Editing a minibinder against an Echinacea cystatin

The starting design was a helical minibinder of 92 residues, set against a cystatin domain-containing protein from Echinacea.

Target sequence, possibly one domain of the protein: MAQEQQKVSEQMKQKESPVCGGWTETSLVSGLPAEEVKKLQGLLDQVREPAQVQAKRTFAALEPLEFATQVVAGLNYRIKAHLGDGCHALFVIYKPISGETVTLSSFVEEKTTQAPTK

Starting binder: SLFDEILDLIVEIDERMVEFVKSGGDEGILREVMRMLRRLLRMVRRLGNRRMIRMTKRIIRLFRMGEYASVARAVMVLMDLYDEVDRVKRAQ

The predicted pose of the binder on its target:
Amino acid sequence: MAQEQQKVSEQMKQKESPVCGGWTETSLVSGLPAEEVKKLQGLLDQVREPAQVQAKRTFAALEPLEFATQVVAGLNYRIKAHLGDGCHALFVIYKPISGETVTLSSFVEEKTTQAPTK
Amino acid sequence: SLFDEILDLIVEIDERMVEFVKSGGDEGILREVMRMLRRLLRMVRRLGNRRMIRMTKRIIRLFRMGEYASVARAVMVLMDLYDEVDRVKRAQ
């Protein structure tokens, strides 16, 4: 009962307000101004090494394709990037308002899985 | 210093913008953040840095819209402004 009322309250709040936390809609990097692409590339470059350590390999490329943001104290970036050789990954990067260093919060490689063609 | 005051105000604005989002767009918080942003613009103008002024004006335009996507972009520019102010401060 209390959990259901809390759920309804949260849904009603979202419907009544255009401003709610969470991820923004995903934006395509193609068509962004070059300055904005450079910013996203810079974030990826800063977390490249820890991502490669986690993946236990070096990436042939590291180019942003899509991104979304989440308002926190600072900002979370969620960036889909291609790693070369047909591989893609989803990066979650935390950038604090008052810090020099971004943090790799999550790195998940997307499996390039083709449905069996049989 | 004026740099330190600007950096401190940017942090306060970020915190209040987060509260604005958590409130679902409370108009009282909106007015508060706008007041802080106008104060920030006055302080940045005293530095005379055209890029910082342009960035601050963009933050104001974006935040005034009140939509979550615009607020998120305002935070992006606010973070860039913090970095630029800190960079210029350290080059002193």
């Amino acid at each position: 009962m209390a959990q259901e009322q809390q759920k309804v309250s949260e849904q009603m709040k979202q419907k009544e307000s255009p401003v709610c936390g969470g991820w923004t809609e995903t934006s395509l990097v193609s068509g962004l101004p070059a300055e904005e692409v450079k910013k996203l590339q810079g974030l990826l470059d800063q977390v490249r090494e820890p991502a490669q350590v986690q993946a236990k390999r070096t990436f042939a490329a590291l180019e942003p394709l899509e991104f979304a943001t989440q308002v926190v104290a600072g900002l979370n970036y969620r960036i889909k990037a291609h790693l070369g050789d047909g591989c893609h990954a989803l990066f979650v990067i935390y950038k604090p308002i008052s810090g020099e260093t971004v943090t790799l919060s999550s790195f998940v490689e997307e499996k390039t899985t083709q449905a069996p063609t049989k | 210093s004026l740099f330190d005051e600007i950096l401190d105000l940017i942090v306060e604005i970020d915190e209040r913008m987060v509260e604005f989002v958590k409130s679902g767009g409370d108009e009282g918080i909106l007015r508060e953040v706008m007041r802080m942003l106008r104060r920030l613009l006055r302080m940045v103008r005293r530095l005379g840095n055209r890029r910082m002024i342009r960035m601050t004006k963009r933050i104001i335009r974006l935040f005034r819209m009140g939509e979550y996507a615009s607020v998120a972009r305002a935070v992006m520019v606010l973070m860039d402004l913090y970095d630029e102010v800190d960079r210029v401060k350290r080059a002193q």

Structures and outcomes alike were computed rather than measured, with each effect judged by comparing predicted interfaces.

The binder laid its first and fourth helices across the target's strands and adjoining loops. Its Val75, Met76 and Met79 gathered around target Leu75, while its Ile10, Leu78 and Tyr82 surrounded target Ile97. Binder Tyr68 reached a glycine-rich target loop, and several salt bridges completed the interface.

The first candidate put glycine in place of Ala72 and asparagine in place of Arg90, both in the fourth helix. The alanine had grazed target Thr24, Thr69, Val71 and Leu75, and the arginine target Glu100. The predicted outcome for binding, against the running best, was a loss. Gly72 kept only faint contact with target Val71 and Leu75, and Asn90 had no lasting partner. Either edit could have been responsible.

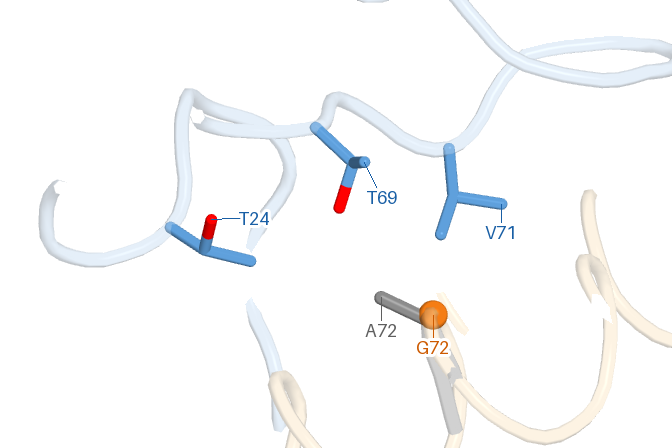
Glycine (orange) in place of Ala72 (gray), with target Thr24, Thr69 and Val71 (blue). These views use one predicted model apiece and draw its polar contacts as dashes; only those that persist from model to model count as bonds in the text.

Next came leucine in place of Gly25 and phenylalanine in place of Gly66. Both loop glycines had brushed target Val19, and Gly25 also target Ser17. Of the two designs, the better predicted binder was the running best. Neither new side chain settled on the target, and binder Tyr68 lost its hydrogen bond to target Val71. The loops may have needed glycine's backbone freedom.

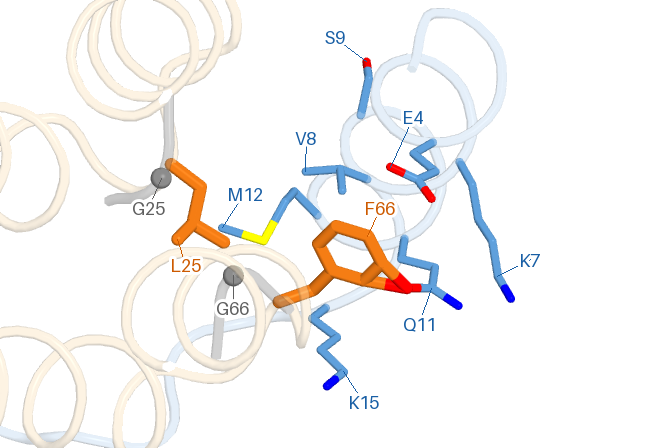
Leucine and phenylalanine in place of Gly25 and Gly66, the old binder overlaid on the new pose, with target residues including Lys7, Val8 and Met12.

The first helix then took leucine in place of Ile10, which had rested against target Ile97. With this edit, modelled binding was about the same as for the running best. Leucine met Ile97 more lightly, so the exact fit seemed to matter little.

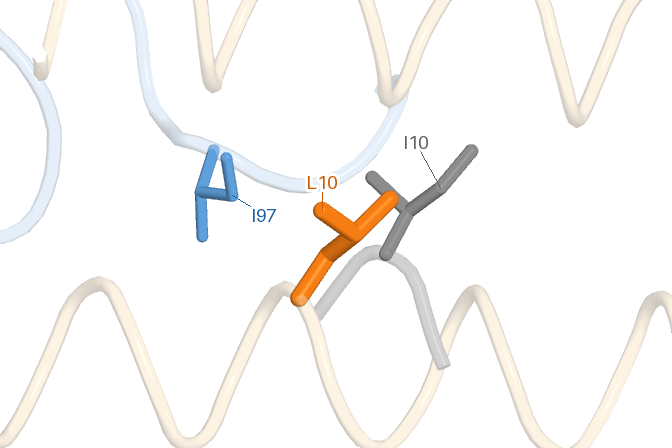
Leucine in place of Ile10, with target Ile97.

Tyrosine in place of Glu67, an unengaged loop residue, came with glutamine in place of Met76, which had covered target Phe67, Leu75 and Tyr77. This candidate was expected to grip about as tightly as the running best. Tyr67 found no partner, and Gln76 retained only target Leu75. The contacts do not explain why that thinner packing was tolerated.

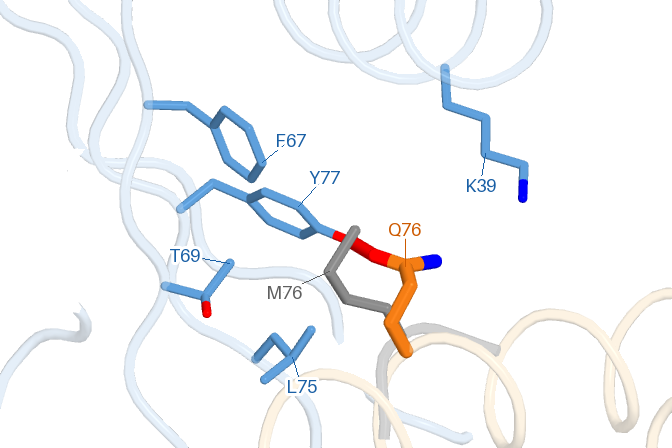
Glutamine in place of Met76, with target Phe67, Leu75 and Tyr77.

Phenylalanine in place of Tyr82 removed a hydroxyl from a fourth-helix ring lying against target Ile97 and Ser98. Here the edit kept predicted binding steady. The ring held both contacts and added target Gly99, suggesting that the hydroxyl was dispensable.

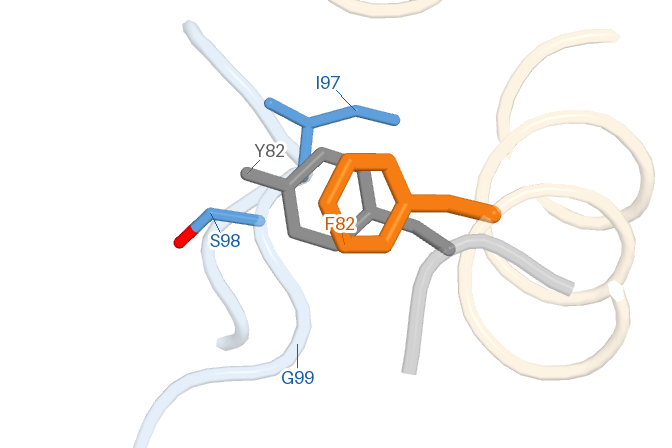
Phenylalanine in place of Tyr82, with target Ile97, Ser98 and Gly99.

At the start of the fourth helix, lysine went in place of Tyr68 and leucine in place of Ala69. The tyrosine had nestled among target Cys20, Gly21, Gly22, Thr24 and Val71, hydrogen bonding to the backbones of Gly22 and Val71; the alanine had skimmed Thr24. Relative to the running best, the computed result was a loss of binding. Lys68 touched target Thr24 and bonded to the backbone of target Trp23, while Leu69 added nothing. Losing the ring was the likely cost, though this pair did not isolate it.

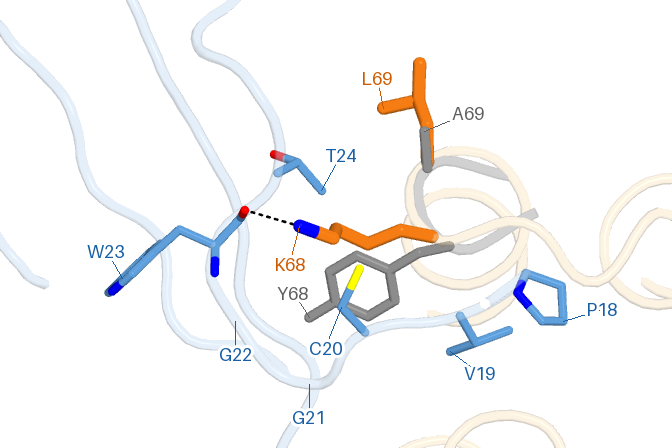
Lysine and leucine in place of Tyr68 and Ala69, with target Pro18 through Thr24.

Another candidate had arginine in place of Lys22, a first-helix residue with no consistent target contact. Neither it nor the running best emerged as the better predicted binder. Arginine kept the charge and likewise stayed free, which probably explains the tie.

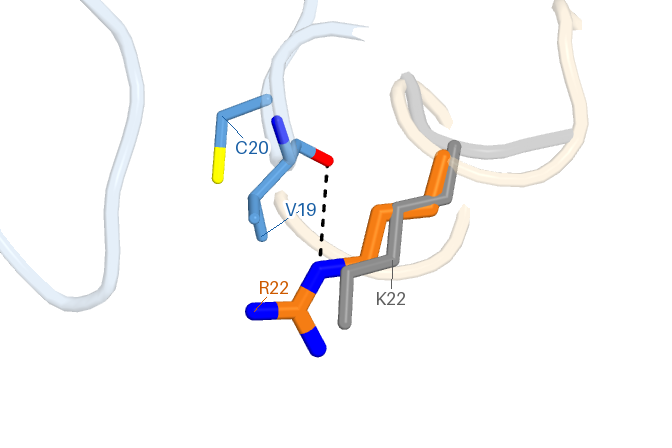
Arginine in place of Lys22, with target Val19 and Cys20.

Glutamate in place of Asp80 lengthened a fourth-helix side chain that formed a salt bridge with target Lys39. With glutamate there, computed binding roughly matched that of the running best. The bridge survived with some added packing, so either acid apparently served.

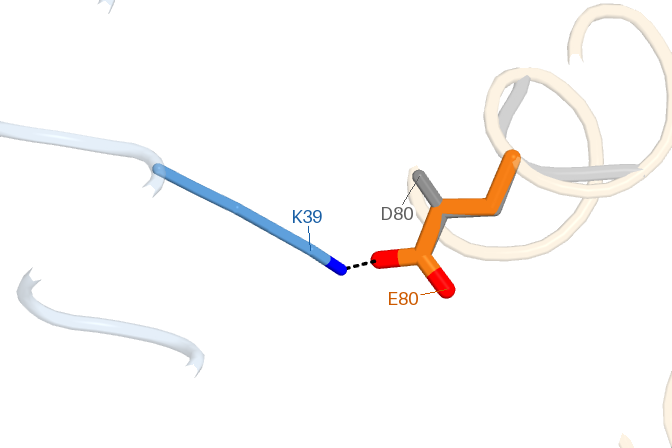
Glutamate in place of Asp80, the old binder overlaid on the new pose, with target Lys39.

Histidine was then tried alone in place of Tyr68, whose side chain had spanned the target's glycine-rich loop and Val71. The binder was now expected to hold more loosely than the running best. His68 contacted target Pro18, Val19, Gly22 and Thr24 and kept the Gly22 hydrogen bond, but let go of Val71. Lysine had also lost Val71, suggesting that tyrosine's value lay in joining both parts of the site.

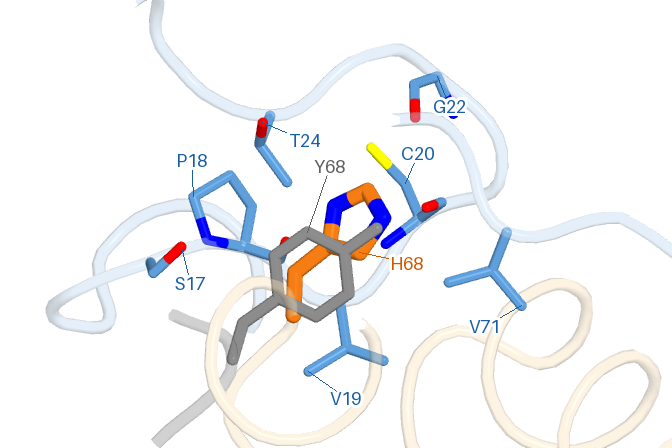
Histidine in place of Tyr68, with target Pro18, Val19, Gly22, Thr24 and Val71.

The third helix received methionine in place of Arg58, a salt-bridge partner of target Glu36. This left predicted binding essentially unchanged. Methionine made no stable contact; perhaps the bridge was redundant because binder Arg73 also paired with Glu36.

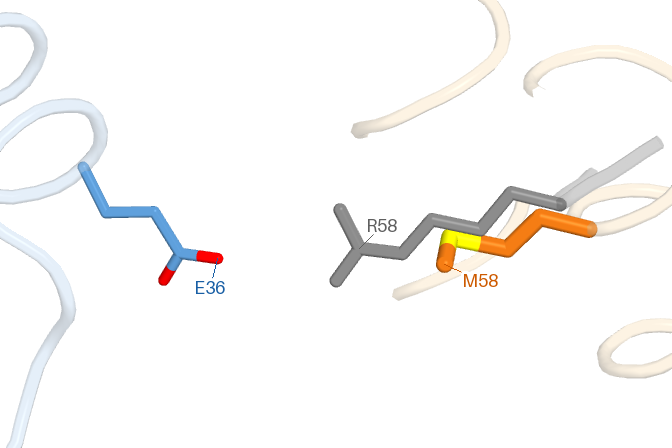
Methionine in place of Arg58, with target Glu36.

Leucine in place of the unengaged Lys22 was combined with histidine in place of Arg51, which had reached from the third helix to pair with target Glu35. Against the running best, the modelled outcome was a wash. Neither new residue engaged the target, so this salt bridge also appeared expendable.

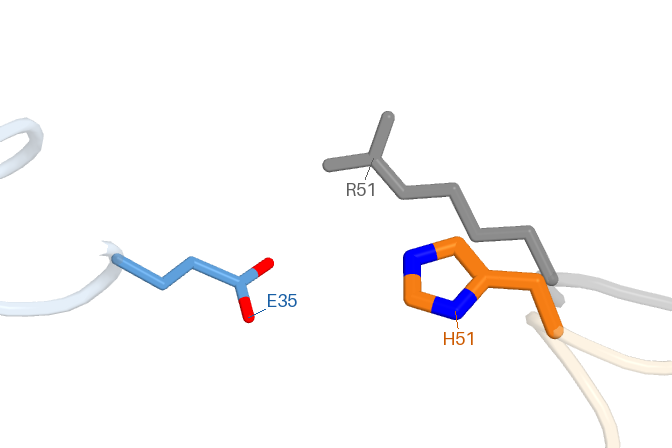
Histidine in place of Arg51, with target Glu35.

Midway along the fourth helix, glutamine went in place of Met79, which had lain against target Gly74, Leu75, Lys95 and Ile97. Between candidate and running best, the better predicted binder was the candidate. Gln79 stayed against target Lys95 and Ile97 and formed hydrogen bonds to target Tyr77 and the Lys95 backbone. Its amide probably satisfied polar groups that methionine could not, at a similar length. The edit was carried forward.

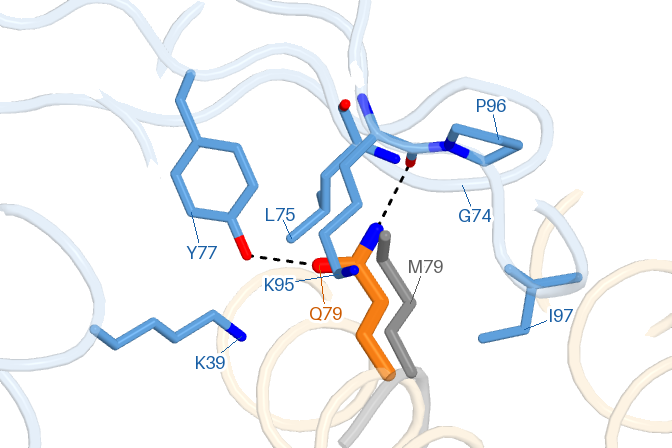
Glutamine in place of Met79, with target Leu75, Tyr77, Lys95 and Ile97.

Phenylalanine was next put in place of Gln79, the hydrogen-bond partner of target Tyr77 and Lys95. With the ring present, predicted binding was far weaker than for the running best. Phe79 contacted target Gly74, Leu75, Lys95, Pro96 and Ile97 but made neither hydrogen bond, and binder Met76 lost target Lys39 and Tyr77. Hydrophobic bulk seemed a poor substitute for polar pairing.

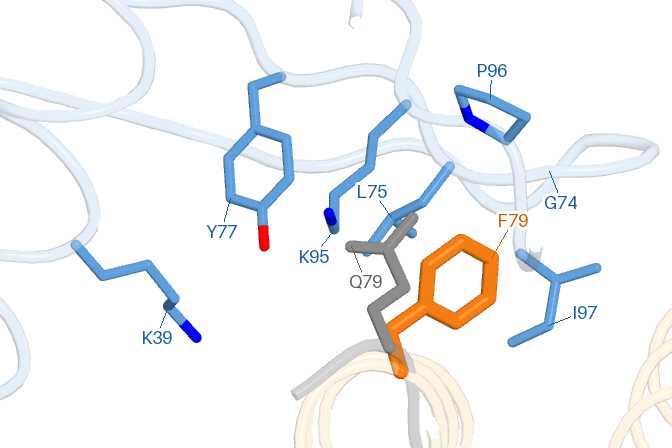
Phenylalanine in place of Gln79, with target Leu75, Tyr77, Lys95, Pro96 and Ile97.

The same helix then took valine in place of Leu78 and threonine in place of Arg90. In the running best, the leucine leaned on target Ile97 and the arginine formed a salt bridge with target Glu100. This candidate was expected to grip far more loosely than that design. The bridge vanished, Val78 scarcely reached Ile97, and binder Ile10 lost its hold there too. Looser packing, the missing charge and the poorer helix propensity of both new residues could all have contributed.

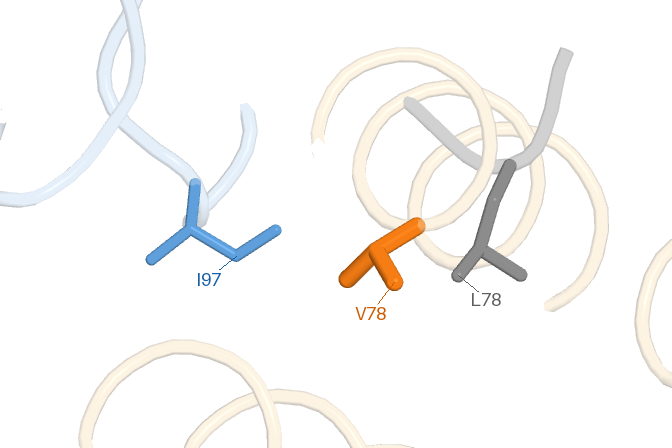
Valine in place of Leu78, with target Ile97.

Leucine in place of Val18 and isoleucine in place of Val75 enlarged residues in the first and fourth helices that had touched target Cys20 and Leu75, respectively. Together these edits raised predicted binding. Leu18 now lay against target Val71, Val72 and Ala73, while Ile75 reached target Val71 as well as Leu75. The extra carbon plausibly covered this hydrophobic patch more fully, although neither edit was tested alone. Both were carried forward.

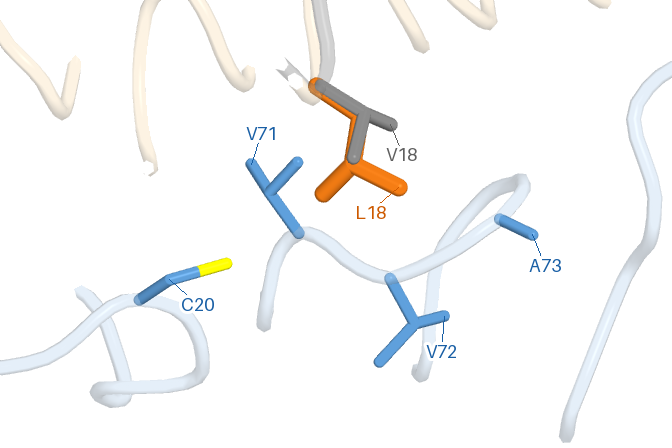
Leucine in place of Val18, the old binder overlaid on the new pose, with target Cys20, Val71, Val72 and Ala73.

Glutamate in place of Met76 was paired with glycine in place of Gln79. The methionine had contacted target Lys39, Phe67, Thr69, Leu75 and Tyr77, and the glutamine still hydrogen bonded to target Tyr77 and Lys95. Compared with the running best, the predicted outcome was a loss. Glu76 kept target Leu75 and Tyr77 and paired with Lys39, but sat near the like charge of target Glu36. Gly79 only grazed target Lys95 and Ile97. Repulsion, lost hydrogen bonds or a more flexible helix might each have mattered.

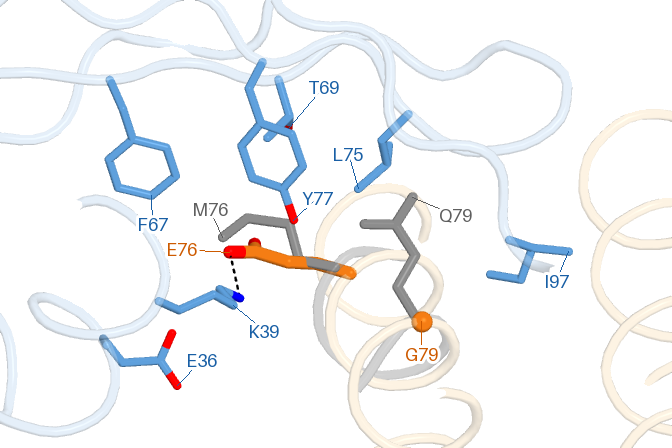
Glutamate and glycine in place of Met76 and Gln79, with target Glu36, Lys39, Leu75, Tyr77 and Ile97.

The best design overall carried leucine in place of Val18, isoleucine in place of Val75 and glutamine in place of Met79. It was predicted to bind far better than the start, and its interface was modelled with confidence.

Final binder: SLFDEILDLIVEIDERMLEFVKSGGDEGILREVMRMLRRLLRMVRRLGNRRMIRMTKRIIRLFRMGEYASVARAIMVLQDLYDEVDRVKRAQ

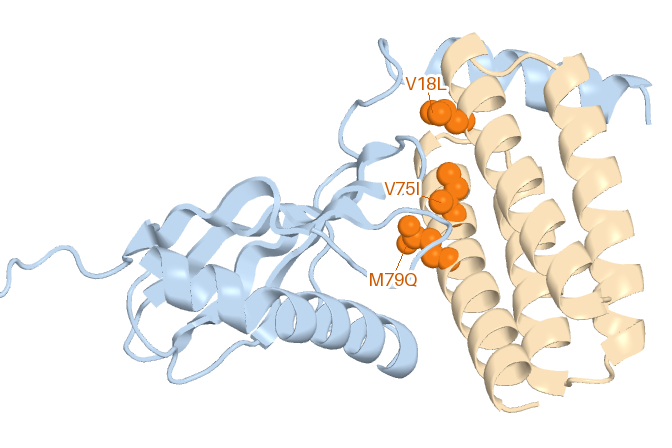
The final complex, with the target pale blue, the binder pale orange and side chains that differ from the start as orange spheres.

The predictions favored an interface carried by the binder's first and fourth helices. They preferred tyrosine at 68, linking target Gly22 and Val71, and glutamine at 79, hydrogen bonding to target Tyr77 and the Lys95 backbone. Around these, they favored Leu18 and Ile75 together over target Val71, and the best design retained Leu78 against target Ile97 and Arg90 opposite target Glu100. Conservative edits at binder positions 10, 80 and 82 were tolerated, as was losing either third-helix salt bridge. The clearest things to avoid were histidine at 68 and phenylalanine at 79. Paired edits also cautioned against shortening 78 and 90, putting bulky residues in place of the loop glycines, or introducing glycine into the fourth helix.